The starting design was a 63-residue minibinder with two helices, modelled against the MGS-like domain of the carbamoyl phosphate synthase large chain from Methanothermobacter thermautotrophicus.

Target sequence: MDLLNEGKVFISVRDQDKDKIADIVKKADELGFRIMATRGTARAVSDIADIEVVRKVSQGSPNIRDAILDGEVGLIINTPSGKQSADDGYLIRRMAVELGIPYVTTLAGARAALNAIEAVRMGKITVKSLDEYHGM

Starting design: SFEEIYELVMSLMRLFTKIDDEFIEKNPDEDEEELDKKLEKLDFKLYSKLVKVIEEAIEEENQ

Here is the predicted structure of the unmutated complex.
């Protein structure tokens, strides 16, 4: 999945992070990403962007494992939760490593990743604008 | 090209995924809060380099 063109970002964060991700969701939305989230995370940020709610693996099909296997997910943001030993995080991280999908496990990393993607897109836009001006 | 810069971003993020994964797997008994603090410190180092490398690559492309 080419994140520069379009793609889905899967976001699932631990409870104490849910009130700290508004800027991440807003930036991803502004960059044109479609956003998938588990229900708890989606509820925390539903006012900020259109969120596709996806089931945890334990909740049946279709779920996040299915979406990853279908090739729809290009970036994963998932902070670990130690209270849920049966949490999907381990499985999802294994799949991400196997399939070559960037898996970001911290909010600091998520912010930096989106800033990097933004910088590439802004540089691309800036180059086009300068080229168009000079070509006239 | 900006496509090459994008591929560089993706390659570095996949590398960081593996580095973070190895760190998590080497610390299976780490408390959740302590693990998060250590991963945040690690990611700050990794992603700070990513941003700098990408900004320099974009500046070079704009020349």
């Amino acid at each position: 999945m080419d994140l520069l063109n379009e793609g889905k970002v899967f976001i699932s964060v631990r409870d104490q992070d849910k009130d700290k991700i508004a800027d991440i969701v807003k930036k991803a939305d502004e960059l044109g990403f479609r956003i998938m989230a588990t229900r708890g995370t989606a509820r925390a940020v539903s006012d900020i962007a259109d969120i596709e709610v996806v089931r945890k693996v334990s909740q049946g099909s279709p779920n996040i494992r299915d979406a990853i296997l279908d090739g729809e997910v290009g970036l994963i943001i998932n902070t670990p939760s130690g209270k849920q030993s049966a949490d999907d995080g381990y499985l999802i991280r294994r799949m991400a490593v196997e399939l070559g999908i960037p898996y970001v496990t911290t909010l600091a990393g998520a912010r930096a990743a989106l800033n990097a993607i933004e910088a590439v897109r802004m540089g691309k836009i800036t180059v086009k604008s300068l080229d168009e001006y000079h070509g006239m | 090209s900006f496509e090459e810069i994008y591929e560089l971003v993706m390659s570095l993020m996949r590398l960081f995924t593996k580095i973070d994964d190895e760190f998590i797997e080497k610390n299976p008994d780490e408390d959740e809060e302590e693990l998060d603090k250590k991963l945040e410190k690690l990611d700050f180092k990794l992603y700070s380099k990513l941003v700098k490398v990408i900004e320099e690559a974009i500046e070079e492309e704009n020349q």

Helix 1 ran from the target's V120 and G123, past P102 and Y103, to the charged R93 and R94. Helix 2 returned from the target's R14, past T106, along the helical face from G109 to G123. All structures and outcomes here were computed, and none was checked by experiment. Each step mutated the parent, the best design so far; mutations always name binder residues.

## Step 1: F2L+Y6F+D21Y

F2 lay against target G123 and K124, Y6 against target L3 and L4, and D21 formed salt bridges with target R93 and R94. The variant ranked lower. L2 kept only G123 and F6 only L4. Y21 rested on the arginines and target V97, but could not offset their charge, a likely cost.

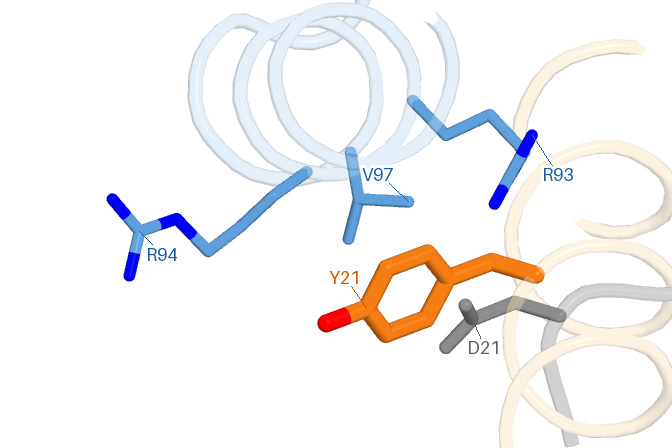
D21Y beside target R93, R94 and V97, with the old side chain gray, the new one orange and target residues blue. Each close-up shows one of several predicted models, with close polar atoms joined by dashes; only those that persist from model to model count as bonds in the text.

## Step 2: K52R+E55K

Neither helix 2 residue had a steady contact with the target. Predicted binding was essentially unchanged. The replacements made none either, which probably explains why even a charge reversal was tolerated.

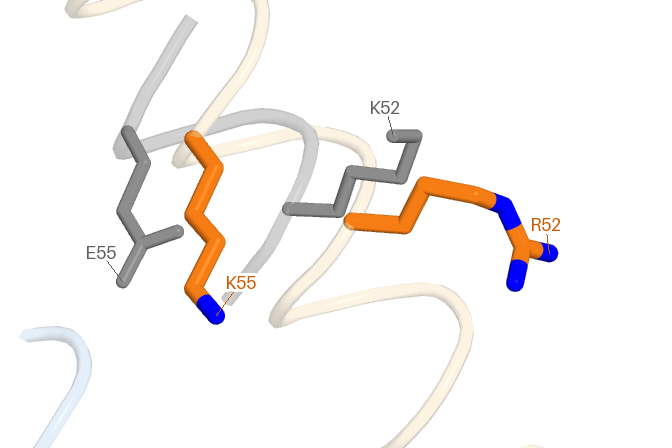
K52R and E55K, with no target residue near enough to draw.

## Step 3: F2Y+Y6H+E32H

Besides changing F2 and Y6, this step replaced E32, which paired with target R14 and hydrogen-bonded to the target's G82 backbone. Predicted binding was sharply reduced. Y2 and H32 kept only target G123 and G82, respectively, while H6 merely grazed the target. Contacts thinned at both ends of the binder, so the blame could not be assigned.

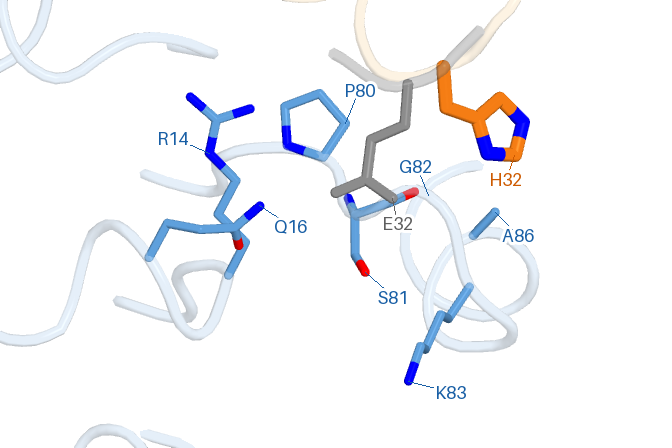
E32H near target R14 and the P80 to K83 loop.

## Step 4: Y6R+N62T

Y6 covered target L3 and L4, while N62 only brushed target G123 and V127. This pair ranked below the parent. R6 left the leucines for a salt bridge with target D2, and T62 had no lasting contact. An exposed ion pair may have been a poor trade for hydrophobic contact.

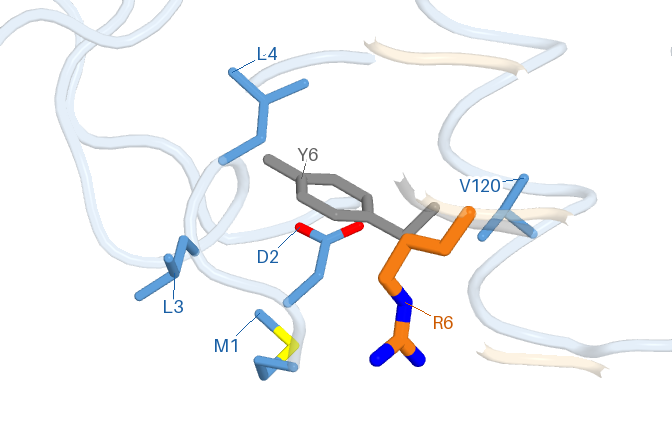
Y6R near target D2, L3 and L4.

## Step 5: E25N+E40V+I54D

E25 lay on target Y90 and paired with R93. E40 touched target T106 and hydrogen-bonded to the L107 backbone, and I54 skimmed target A116 and V120. Predicted binding was reduced. The pose shifted, N25 made a hydrogen bond in place of the salt bridge, and V40 lost the backbone bond. D54 put a charge near a hydrophobic surface, another plausible cost.

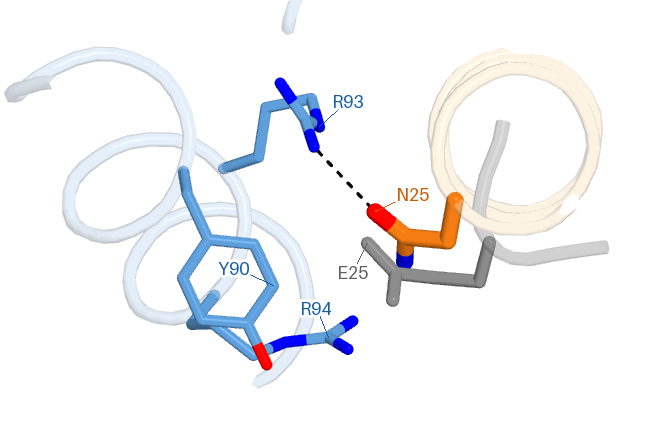
E25N beside target Y90, R93 and R94.

## Step 6: Y6M+R14K+E33I

Y6 sat on the target's leucines, binder R14 lay along target G100 and P102, and E33 lightly touched target R14. The ranking hardly moved. M6 found target I117 and V120 instead, K14 preserved the arginine's contacts, and I33 made no steady contact. One hydrophobic patch apparently substituted for another.

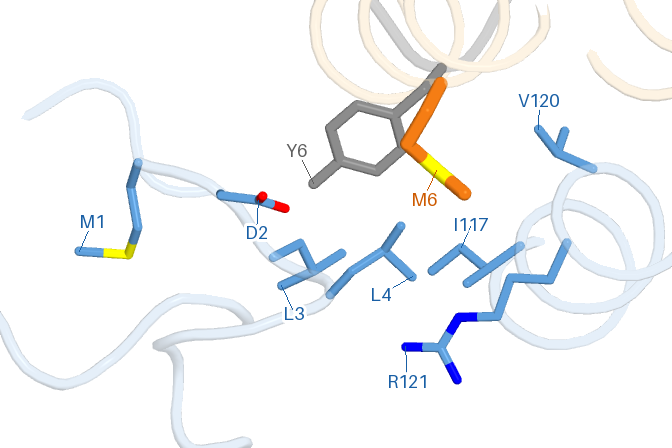
Y6M among target L3, L4, I117 and V120.

## Step 7: E40M+I58V

E40 held the target's L107 backbone, and I58 spanned target A119, V120 and G123. The result ranked lower. M40 still touched T106 but lacked the hydrogen bond, and the shorter V58 no longer reached G123. Either loss could have mattered.

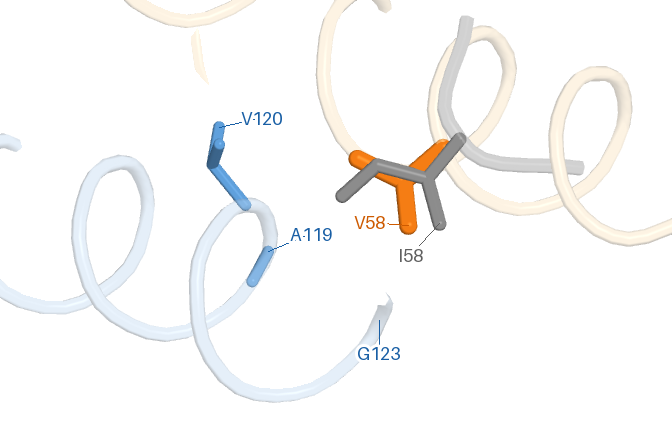
I58V against target A119, V120 and G123.

## Step 8: M13V+E40Q+I58F

M13 lay between target P102 and A113; E40 and I58 met the target at T106 and L107 and around V120, respectively. Predicted binding was reduced here too. V13 lost A113, Q40 lost the backbone bond, and F58 missed G123 despite its size. Valine was probably too short to span the gap at position 13.

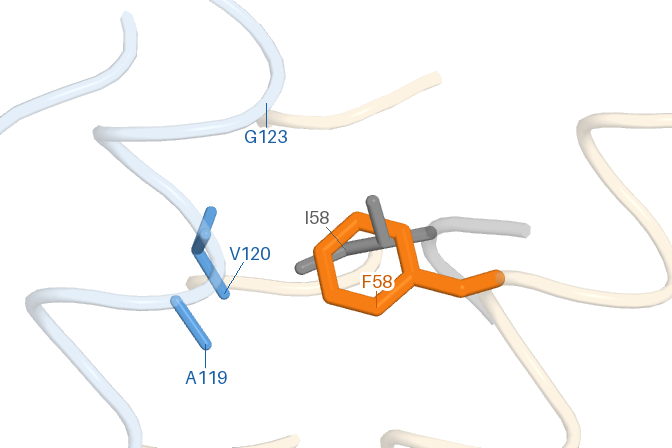
I58F against target A119, V120 and G123.

## Step 9: K18Y+L39V+E40K

K18 rested on target V97, L39 grazed target T105 and T106, and E40 sat by target T106 and L107. The variant ranked far lower. Y18 and V39 made only faint contact, and K40 placed a positive charge near target R14. Repulsion plausibly added to the loss of the backbone bond.

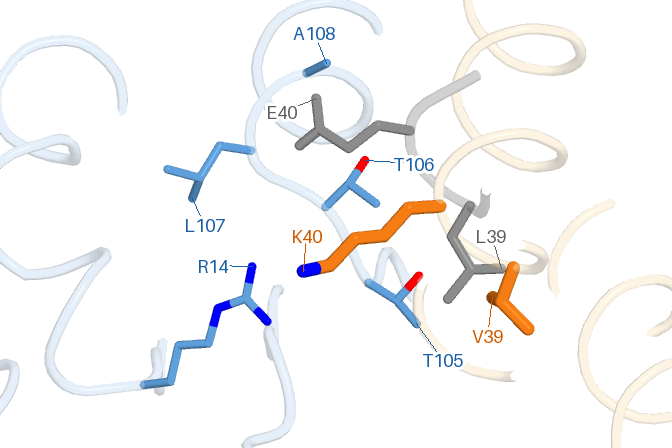
E40K and L39V near target R14 and T105 to A108.

## Step 10: Y6F+M13L+E32S

Y6 touched target L3 and L4, M13 bridged target P102 and A113, and E32 bound target R14 and G82. The design ranked level with the parent. F6 kept L4, L13 kept both partners, and S32 settled against target P80 and S81. The salt bridge at position 32 thus seemed dispensable, although a new one between binder E3 and target K124 may have compensated.

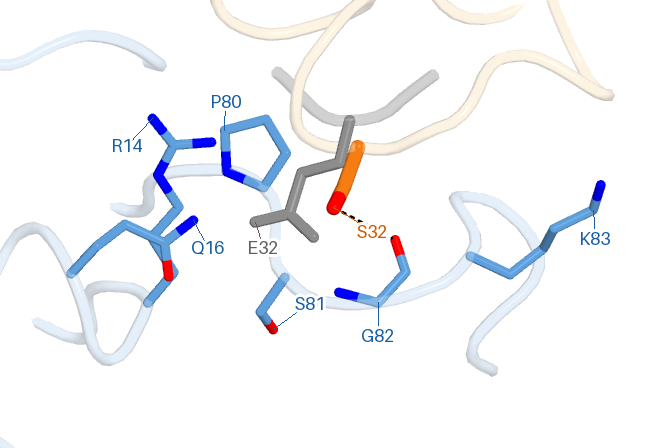
E32S near target R14, P80, S81 and G82.

## Step 11: R14N+D20A+E40Q

Binder R14 contacted target G100 and P102, D20 met target T105, and E40 bonded to the target's L107 backbone. Predicted binding was greatly reduced. N14 lost P102, A20 scarcely reached T105, and Q40 again lacked the backbone bond. Since lysine had been tolerated at position 14, length or positive charge may have mattered there.

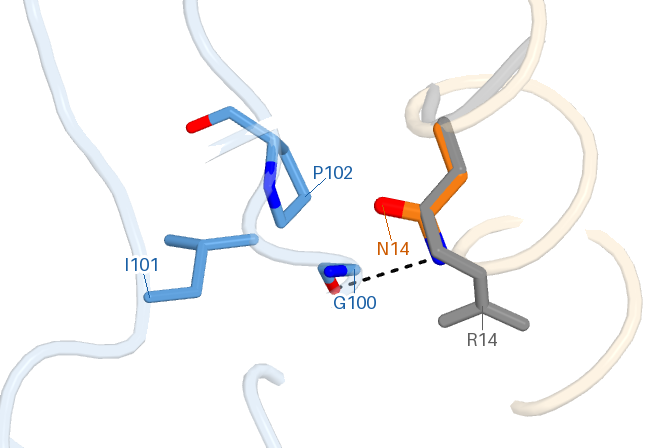
R14N beside target G100, I101 and P102.

## Step 12: T17N+D36K

T17 hydrogen-bonded to the target's Y103 backbone, and D36 formed a salt bridge with target R14. This variant ranked far below the parent. No reliable pose emerged, so its contacts could not be read. A disturbed backbone bond and a lysine facing an arginine were both plausible causes.

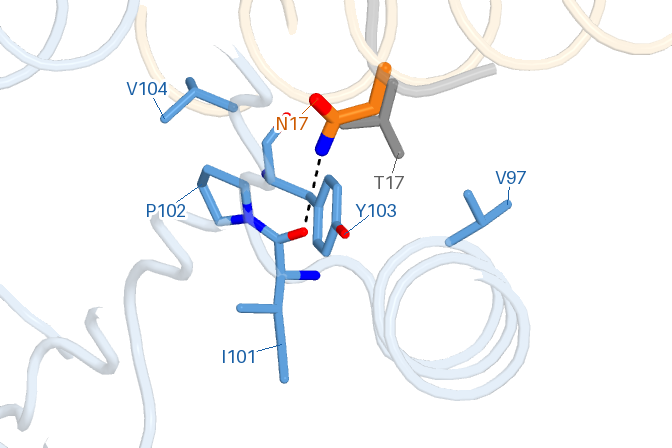
T17N near target V97, P102 and Y103.

## Step 13: F2K+Y47D+I54S

F2 touched target G123 and K124, Y47 covered target G109, A112 and A113, and I54 lay lightly by target A116 and V120. Predicted binding was severely reduced, and the binder could not be placed with confidence. Putting charged or polar groups along this largely nonpolar face probably removed much of the hydrophobic contact.

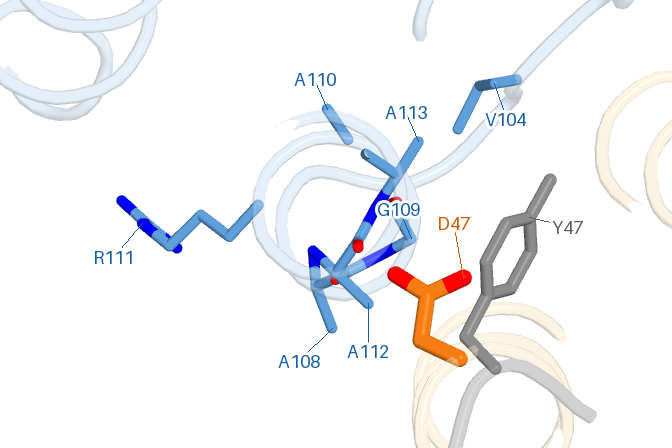
Y47D, laid onto the parent's pose, near target G109, A112 and A113.

## Step 14: F2N+D43E+I58M

F2 and I58 both touched target G123, while D43 hydrogen-bonded to target T106. The combination ranked much lower. E43 gained hydrogen bonds, to the side chains and backbone of target T105 and T106, but N2 came away from the target and M58 only grazed it. The hydrophobic losses may have outweighed the polar gain.

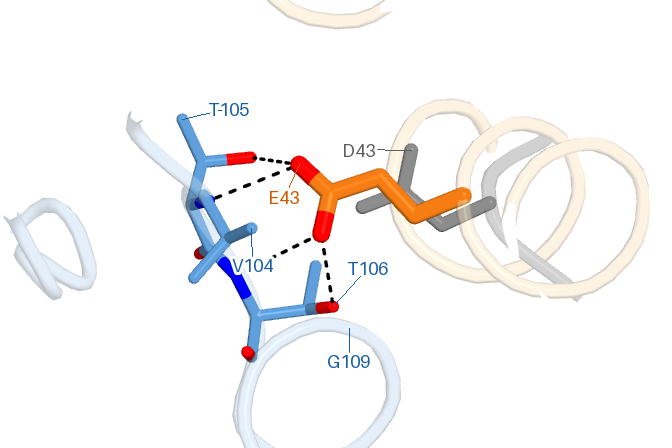
D43E beside target V104, T105 and T106.

## Step 15: E3R+V9L

E3 had no steady target contact, and V9 only just reached target I117 and V120. Predicted binding was improved, and this design became the parent. L9 sat against target A116 and I117, although binder L50 lost A116. R3 merely brushed target L3, so the longer leucine was the likelier contributor, though it was never tested alone.

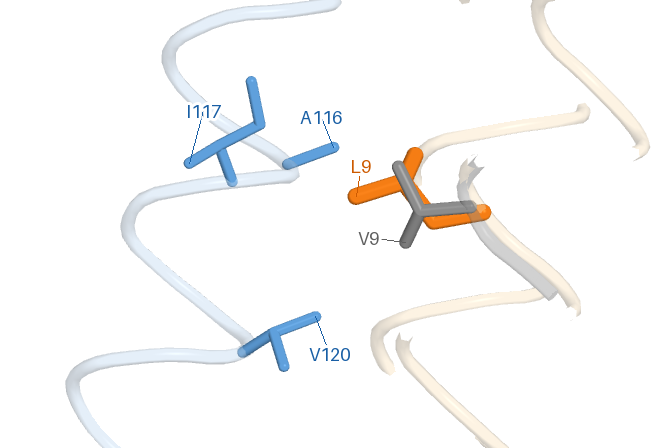
V9L against target A116, I117 and V120.

## Step 16: F2L+Y6F

In the new parent, F2 touched target G123 and Y6 touched target L3 and L4. The pair left predicted binding about unchanged. L2 kept G123, and F6 kept both leucines and added target V120, suggesting that hydrophobic bulk sufficed. This also pointed to D21Y as the cost in step 1, albeit on a different parent.

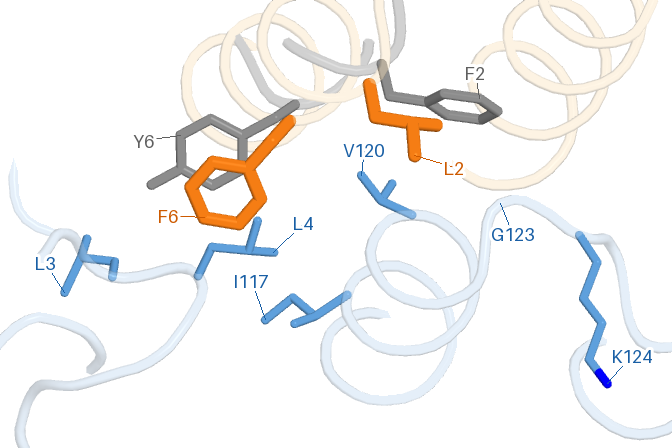
F2L and Y6F near target L3, L4, V120 and G123.

## Step 17: F2L+Y6F+D20E

The same pair was joined by a mutation at D20, which now hydrogen-bonded to target T105. The variant ranked lower, and comparison with step 16 singled out D20E. E20 kept the hydrogen bond, but binder E33 lost the salt bridge it made with target R14 in this parent. The local contacts did not explain the drop.

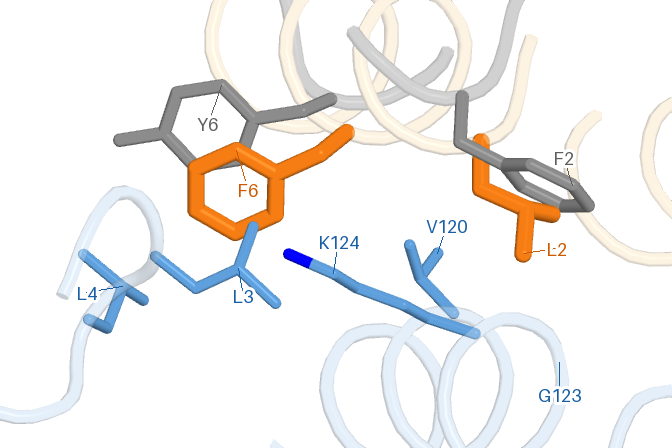
F2L and Y6F near target L3, L4, G123 and K124.

## Step 18: I5A+E32T+Y47F

I5 rested on target V120, E32 engaged target R14 and the P80 to G82 loop, and Y47 covered target V104, G109 and A112. Predicted binding was markedly reduced. F47 stayed on the target helix, but A5 and T32 made only glancing contact, the pose shifted, and binder I58 lost target A119 and V120. Loosening around V120 was a plausible cause.

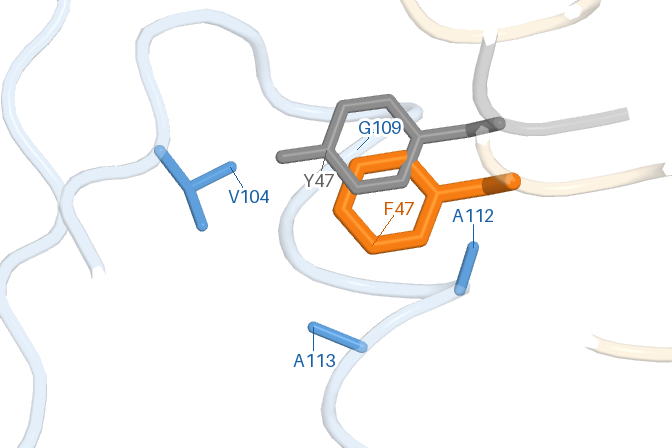
Y47F near target V104, G109, A112 and A113.

## Step 19: Y6F+D36Q+F44K

Y6 lay on target L3 and L4, D36 paired with target R14, and F44 had no steady target contact. This design ranked higher and replaced the parent. F6 kept L3, and K44 reached target A108. Q36 gave up the salt bridge but touched target R14 and T79 and hydrogen-bonded to the T105 backbone. Because Y6F had appeared in neutral variants, the gain more likely came from position 36, 44 or both.

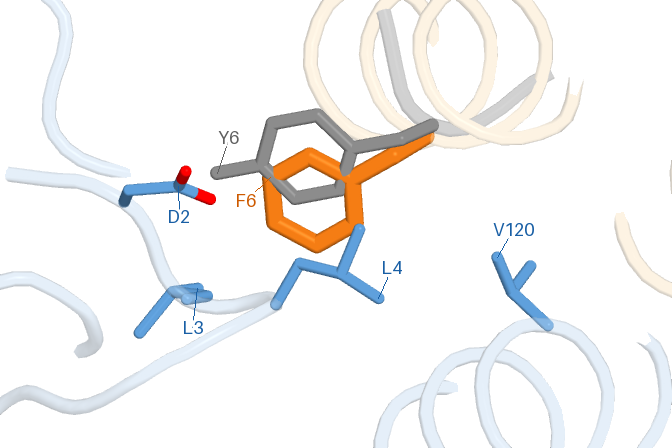
Y6F beside target D2, L3, L4 and V120.

## What the predictions favored

The best design came from step 19 and carried E3R+Y6F+V9L+D36Q+F44K. It ranked higher than the start, with a confidently predicted interface.

Final design: SFREIFELLMSLMRLFTKIDDEFIEKNPDEDEEELQKKLEKLDKKLYSKLVKVIEEAIEEENQ

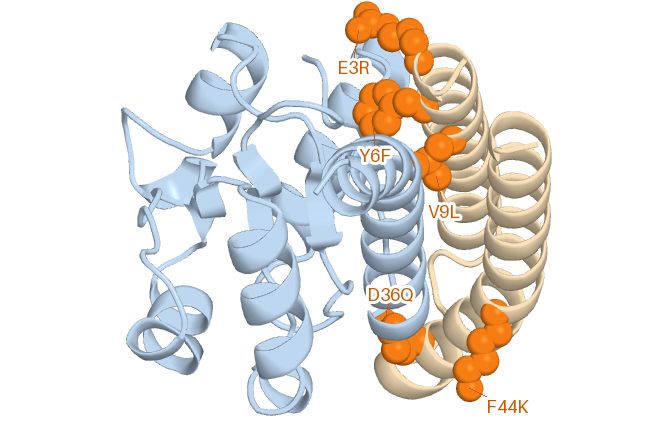
The final complex, with the target pale blue, the binder pale orange and side chains that differ from the start as orange spheres.

The predictions favored hydrophobic cover of the target's G109 to G123 helix and nearby L3 and P102. On the binder, that meant phenylalanine or leucine at 2, phenylalanine, tyrosine or methionine at 6, leucine at 9, methionine or leucine at 13, tyrosine at 47 and isoleucine at 58. Arginine or lysine suited position 14, against target P102.

Among the polar contacts, they favored keeping binder D21 and E25 facing target R93 and R94, T17 on the target's Y103 backbone, and D20, E40 and D43 by target T105 and T106. Every variant replacing E40 ranked lower, though always alongside other mutations, and its L107 bond was absent from the final model. Near target R14, a salt bridge was not needed at every position: the best design had glutamine at 36, and serine was tolerated at 32.

Most of this evidence came from combined mutations. Within that limit, the predictions argued against lysine facing target R14, lengthening binder D20, and shrinking the binder's hydrophobic contact residues or making them polar.